The target is the bacterial divalent-cation tolerance protein CutA.

Target sequence: MFRNLRLVYITTPTKDEAKSIASALLEQKLVACANIIEGMTSIYEWEGEIKEESECVLLLKAPYHNIARITKRVKSIHSADVPCVVSLTLTEQEGNEAFLDWILQQAPHSEYEIRSADDFQY

Starting minibinder sequence: GITIKSKLSPRLHKLIIKYAEAAARQLLAKYGEKYSYRELFYDVLIQFVDVAEVMEDEDEEEMFRRFYESNGLDFESVANQ

Co-folded model of the target and the binder:
Amino acid sequence: MFRNLRLVYITTPTKDEAKSIASALLEQKLVACANIIEGMTSIYEWEGEIKEESECVLLLKAPYHNIARITKRVKSIHSADVPCVVSLTLTEQEGNEAFLDWILQQAPHSEYEIRSADDFQY
Amino acid sequence: GITIKSKLSPRLHKLIIKYAEAAARQLLAKYGEKYSYRELFYDVLIQFVDVAEVMEDEDEEEMFRRFYESNGLDFESVANQ
Repeated sequence: MFRNLRLVYITTPTKDEAKSIASALLEQKLVACANIIEGMTSIYEWEGEIKEESECVLLLKAPYHNIARITKRVKSIHSADVPCVVSLTLTEQEGNEAFLDWILQQAPHSEYEIRSADDFQY
Repeated sequence: GITIKSKLSPRLHKLIIKYAEAAARQLLAKYGEKYSYRELFYDVLIQFVDVAEVMEDEDEEEMFRRFYESNGLDFESVANQ
């Protein structure tokens, strides 16, 4: 199976916000799991000034087919106008196969019946 | 045989097949020792259908482009005929 899995990287101002996002995505079965890491220092330039803030990192494991929905959902919950929500490709065929399969079980594809390219029905 | 039971337009289904066939051929070059063409085509096809089913006002071409680019595939060679 070509799994096409992603690690999603999100930053949030608080742990409570990270938990709210994680819970919403898990309830919709868009992600397999979430990791919340506190104690991150964010340093960036905004409107000509260097900002430094304490934030959280939220990591998600999800299939590619949910990334668009994950991104939209995160933007709807996140308190920032331009939230950090990005994804990284998990290298295909690397890692614990049983864990990679488990990700797809938690966020499954819709069930489709396809006979062939020539048998595509509407 | 596989039958897609979806609300997608006939035109979009044809585009999904076109881009899934081309993506499967390119992925076969990367993963052909582990996956057959039919496995790659099926897996890509299902991913396009899943994304398209939740697509609202999104550009169809951008949907395919994102898949190709996120997987290191050559979209322009397929889009330009």

Every structure and outcome described here is computed, and none has been measured.

The first candidate gives the binder valine in place of Ile17, glutamine in place of Arg38 and proline in place of Asp50. It is a predicted loss. Asp50, in helix 2, hydrogen-bonds to the target's His109, Ser110 and Tyr112, whereas proline only rests against His109. Proline also tends to disrupt helices, making it the likeliest cause, though the mutations are not separated.

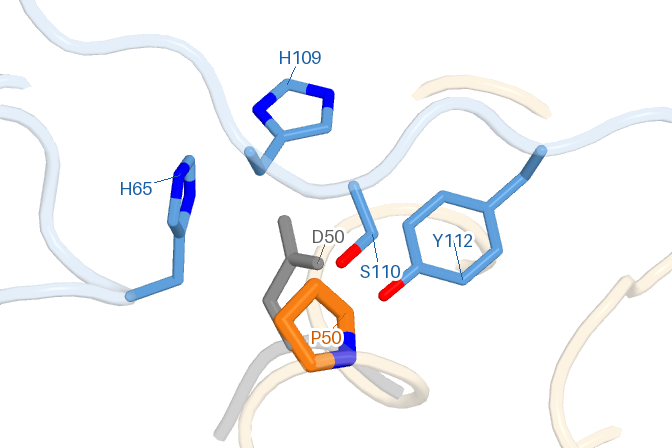
Proline (orange) in place of Asp50 (gray), with target residues His65, His109, Ser110 and Tyr112 in blue. Only one of the repeated predictions is pictured each time, with dashes for its possible hydrogen bonds; only those that persist from model to model count as bonds in the text.

Leucine in place of Val49, again made in the starting design, is superior by the score. Both side chains lie against the target's Tyr112, and the leucine's backbone adds a hydrogen bond to it. The longer side chain may fit the aromatic ring better. This candidate becomes the parent sequence, on which further mutations are made.

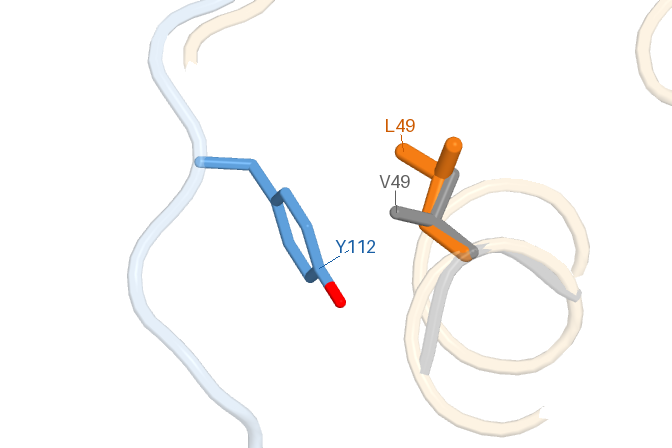
Leucine in place of Val49, beside the target's Tyr112.

Phenylalanine in place of both Ile2 and Ser70 brings a large predicted loss. In the parent sequence, Ile2 contacts the target's Ile114 and Ser70 hydrogen-bonds to its Arg6. The candidate cannot be placed reliably on the target, so crowding by the rings and removal of the serine hydroxyl are only possible explanations.

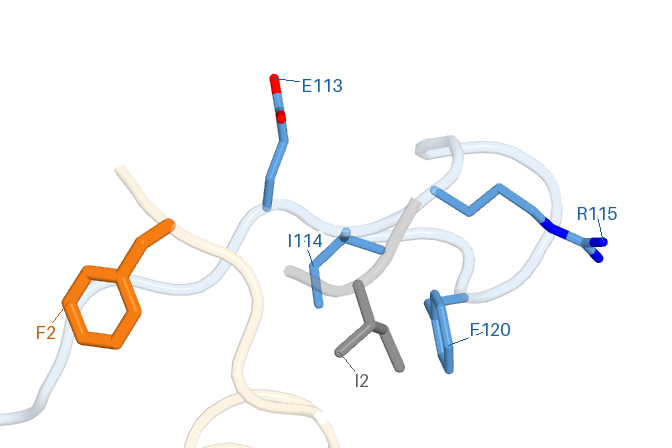
Phenylalanine in place of Ile2, overlaid on the parent's pose, with target residues Glu113, Ile114, Arg115 and Phe120.

With tyrosine in place of both Glu39 and Leu40, the next candidate is far inferior by the score. Glu39 grazes the target's Met1, and Leu40 helps surround its Phe2. Bulky rings may not fit around this end of the target chain, but the modelled complex is too uncertain to show it.

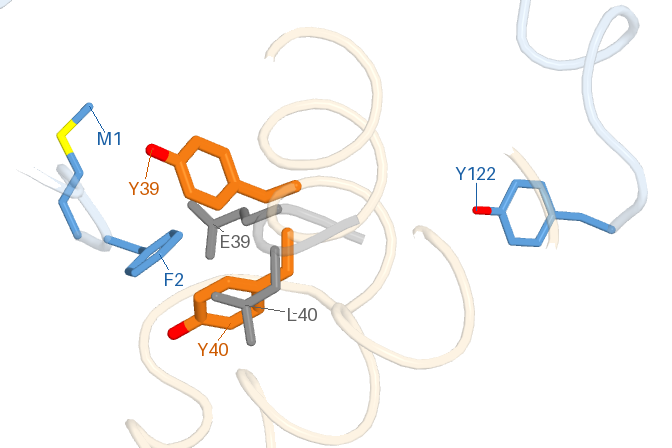
Tyrosines in place of Glu39 and Leu40, near the target's Met1, Phe2 and Tyr122.

Alanine in place of Ile2, together with glutamate in place of Asn71, gives a large predicted loss. Alanine removes most of the side chain that meets the target's Ile114, while glutamate puts a charge where Asn71 skims its Phe2, Asn4 and Arg6. No dependable binding arrangement emerges, and either mutation could be responsible.

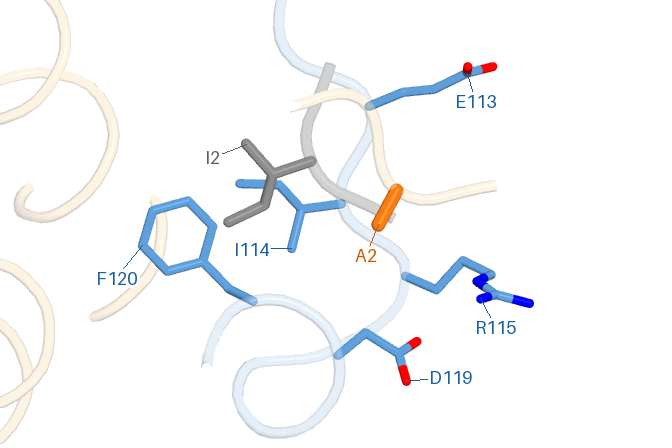
Alanine in place of Ile2, with target residues Glu113, Ile114, Arg115, Asp119 and Phe120.

Asparagine in place of Lys5 and leucine in place of Tyr31 yield a predicted gain, and both are kept. Lys5 has no lasting contact, but Asn5 forms a main-chain hydrogen bond with the target's Glu113, just beyond the binder's short strand. Leu31 preserves the tyrosine's contacts with target Phe2 and Glu92, and its backbone bonds to target Gln93. Nearby, the binder's Lys34 and Tyr35 give up some contacts, while its Phe67 reaches Phe2. Neither mutation can be credited alone.

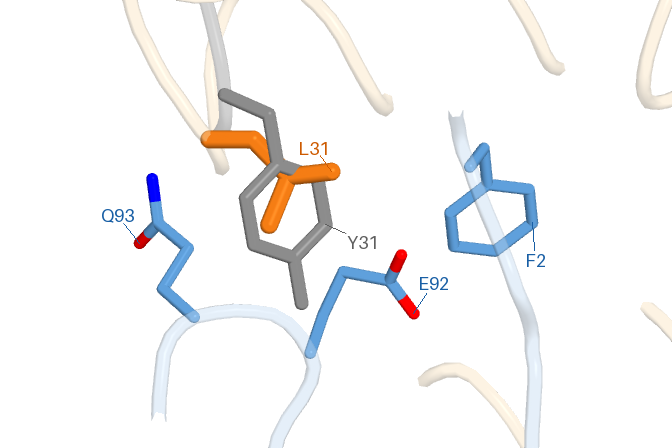
Leucine in place of Tyr31, with the target's Phe2, Glu92 and Gln93.

Threonine in place of Val51 leaves the score about level, so the parent sequence stands. Valine sits against the target's His65, while the similarly sized but more polar threonine only brushes His65 and Tyr64. That packing seems to contribute little.

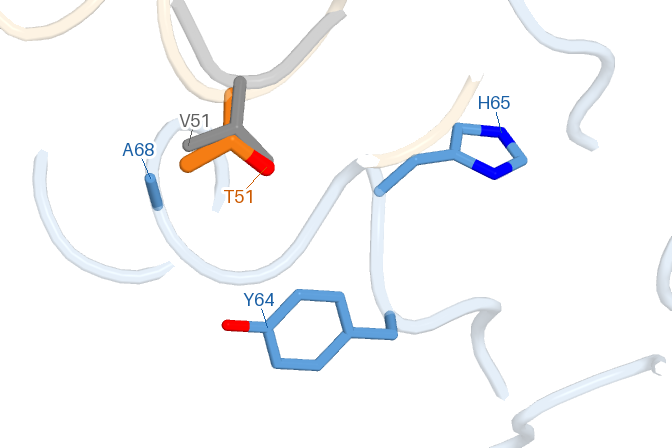
Threonine in place of Val51, near target residues Tyr64, His65 and Ala68.

Another candidate combines glutamine in place of His13, threonine in place of Val51 and aspartate in place of Glu56. It is superior by the score and becomes the parent sequence. Local contacts do not explain why: positions 13 and 56 make no consistent contact before or after, and Thr51, neutral by itself, touches the target only lightly. Elsewhere, the binder's Arg38 gains a salt bridge to target Asp119, which may help, although its Asn71 loses a hydrogen bond to target Asn4.

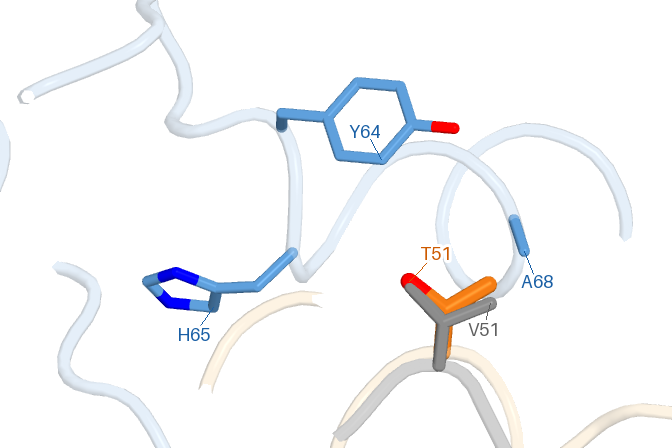
The target's Tyr64, His65 and Ala68 around threonine in place of the binder's Val51.

Valine in place of both Arg38 and Leu49 produces a large predicted loss. Val38 makes no steady contact, and the salt bridge to the target's Asp119 disappears. Val49 still meets the target's Tyr112 but reverses an earlier gain, so both mutations plausibly contribute.

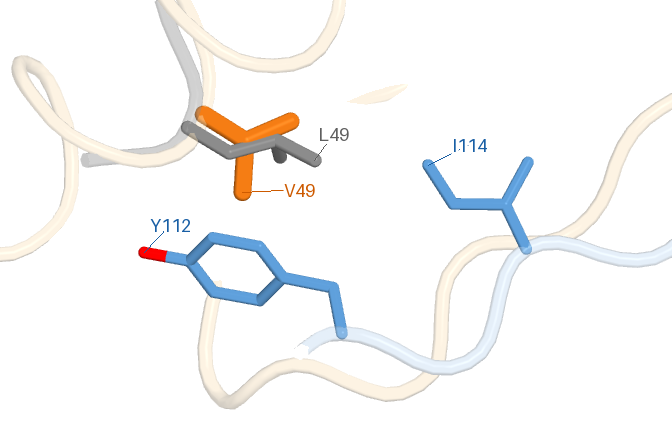
Valine in place of Leu49, with target residues Tyr112 and Ile114.

Arginine in place of Tyr42, paired with leucine in place of Phe48, is a predicted gain, and both enter the parent sequence. Tyr42 contacts the target's Ile114 and hydrogen-bonds to its Asp119. Arg42 instead lies against target Tyr122, and arginine generally pairs well with aromatic rings. Position 48 has no regular contact in either form. The binder's Asn5 also engages target Tyr112 and Glu113 more fully, while its Arg38 loses the salt bridge, so the benefit may reflect a broader adjustment along the target's tail.

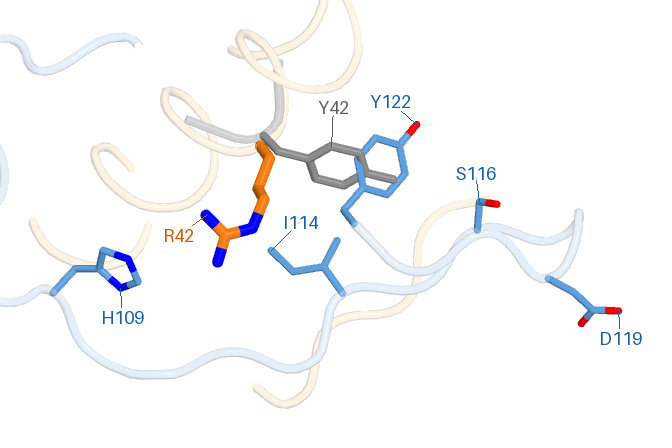
Arginine in place of Tyr42, with the target's His109, Ile114, Ser116, Asp119 and Tyr122.

On its own, valine in place of Leu49 is inferior by the score. Contact with the target's Tyr112 survives, but among other shifts, the binder's Asp50 loses its hydrogen bond to the backbone of target Ser110. Leucine has now outperformed valine in both directions of the swap, perhaps because its extra reach seats helix 2 better.

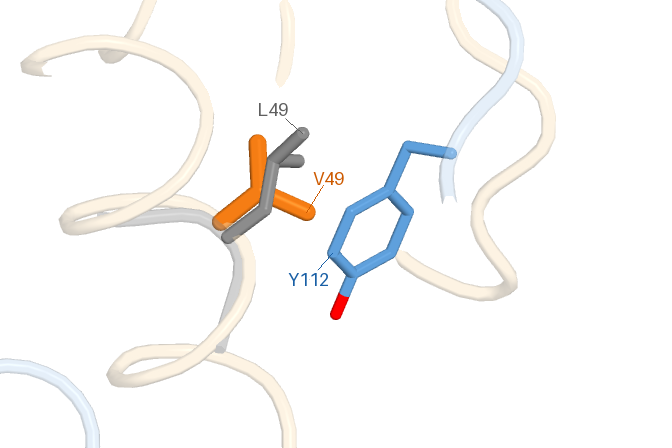
Valine in place of Leu49, next to the target's Tyr112.

Phenylalanine in place of Ile2, serine in place of Leu27 and alanine in place of Asp50 add up to a large predicted loss. In the parent sequence, Ile2 now touches target Ser116 and Tyr122, Leu27 covers target Phe2, and Asp50 hydrogen-bonds to target Ser110 and Tyr112. The prediction offers no trustworthy complex, possibly because several separate anchors are disturbed at once.

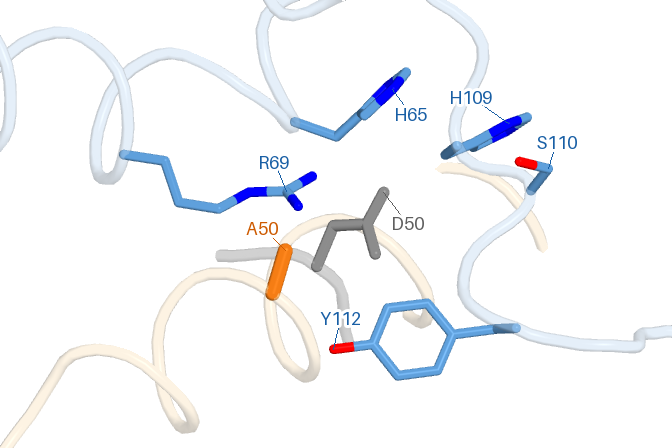
Alanine in place of Asp50, with target residues His65, Arg69, His109, Ser110 and Tyr112.

A candidate with valine in place of Leu27 and isoleucine in place of Arg42 proves inferior by the score. Val27 still reaches the target's Phe2, but the binder's Leu31 no longer does. Ile42 contacts target Ile114 instead of Tyr122, and the salt bridge from binder Lys34 to target Glu97 is lost. Looser packing at either site could be the cause. The bridge from binder Arg38 to target Asp119 returns, so it evidently does not guarantee a gain.

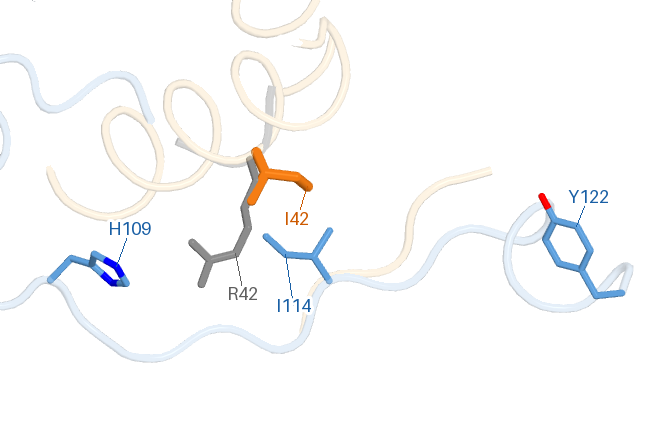
Isoleucine in place of Arg42, near the target's His109, Ile114 and Tyr122.

Next come alanine in place of Arg38, glutamate in place of Arg42 and asparagine in place of Asp50. The predicted loss is large. The arginines' packing against the target's Phe120 and Tyr122 vanishes, as does the contact of binder Phe41 with Tyr122. Asn50 retains much of the aspartate's network, including hydrogen bonds to target Ser110. This points toward the missing arginines, whose charge suits the target's acidic tail, although neutralizing Asp50 may also matter.

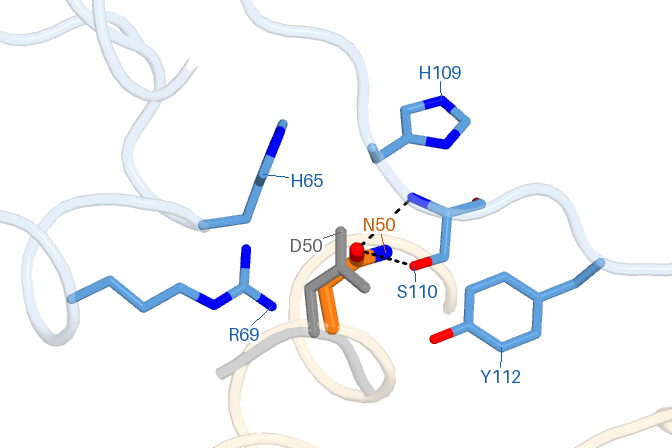
Asparagine in place of Asp50, with the target's His65, Arg69, His109, Ser110 and Tyr112.

Glutamate in place of Asp43 and valine in place of Leu45 make the candidate far inferior by the score. Asp43 touches the target's Met1 and Phe2 and hydrogen-bonds to the Phe2 backbone. Glu43 keeps only the packing against Phe2, and the binder's Val44 and Gln47 lose their hold on that residue. Val45 still contacts target Ile114. The longer acid probably misfits a tight site, though valine's weaker preference for helices could contribute.

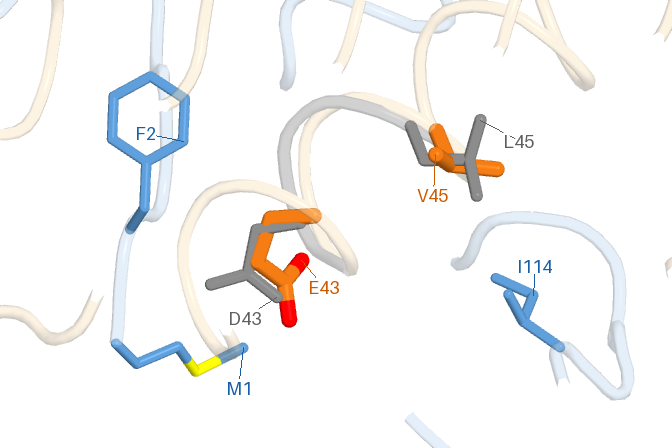
Glutamate in place of Asp43 and valine in place of Leu45, with target residues Met1, Phe2 and Ile114.

Glutamate in place of Asp56 makes no appreciable difference to the score and is not kept. In the current parent sequence, this loop residue forms a salt bridge with the target's Lys72, and either acid can supply it.

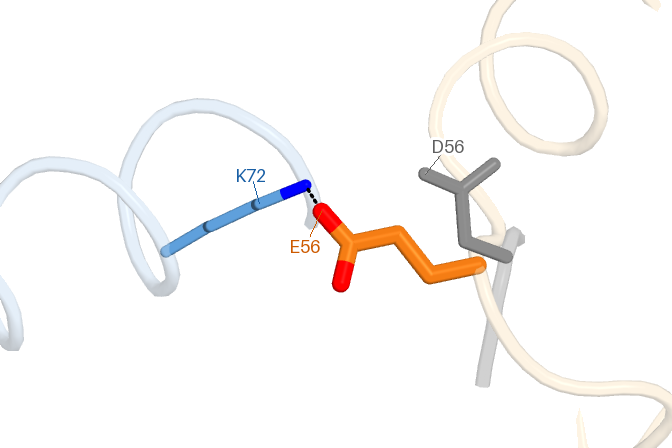
Glutamate in place of Asp56, beside the target's Lys72.

The best design overall is this parent sequence, a large predicted gain over the start, with a confidently modelled interface. It carries the new residues Asn5, Gln13, Leu31, Arg42, Leu48, Leu49, Thr51 and Asp56.

Final sequence: GITINSKLSPRLQKLIIKYAEAAARQLLAKLGEKYSYRELFRDVLIQLLDTAEVMDDEDEEEMFRRFYESNGLDFESVANQ

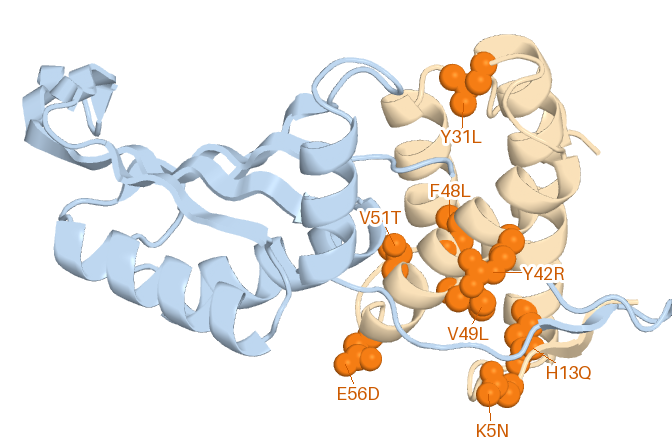
The final complex, with the target in pale blue, the binder in pale orange and side chains that differ from the start as orange spheres.

The predictions favor a binder that holds both ends of the CutA chain, chiefly through helix 2. Around the target's Phe2, they favor aliphatic side chains at binder positions 27, 31, 40 and 44, with Asp43 and Gln47 bonding to the target backbone. Along the target's tail, they favor main-chain pairing by the binder's first residues, Ile46 and Leu49 against target Tyr112, and long, positive side chains at 38 and 42 against target Tyr122. Binder position 50 appears to suit a short hydrogen-bonding residue such as aspartate, facing target Ser110 and Tyr112, while position 51 accepts valine or threonine and 56 accepts either acid.

The clearest thing to avoid in the binder is valine at 49. Other warnings come from combined mutations and are less certain: replacing Ile2 with alanine or phenylalanine, adding rings at 39, 40 or 70, shrinking Leu27, lengthening Asp43, removing the arginines at 38 and 42, and putting proline or alanine at 50.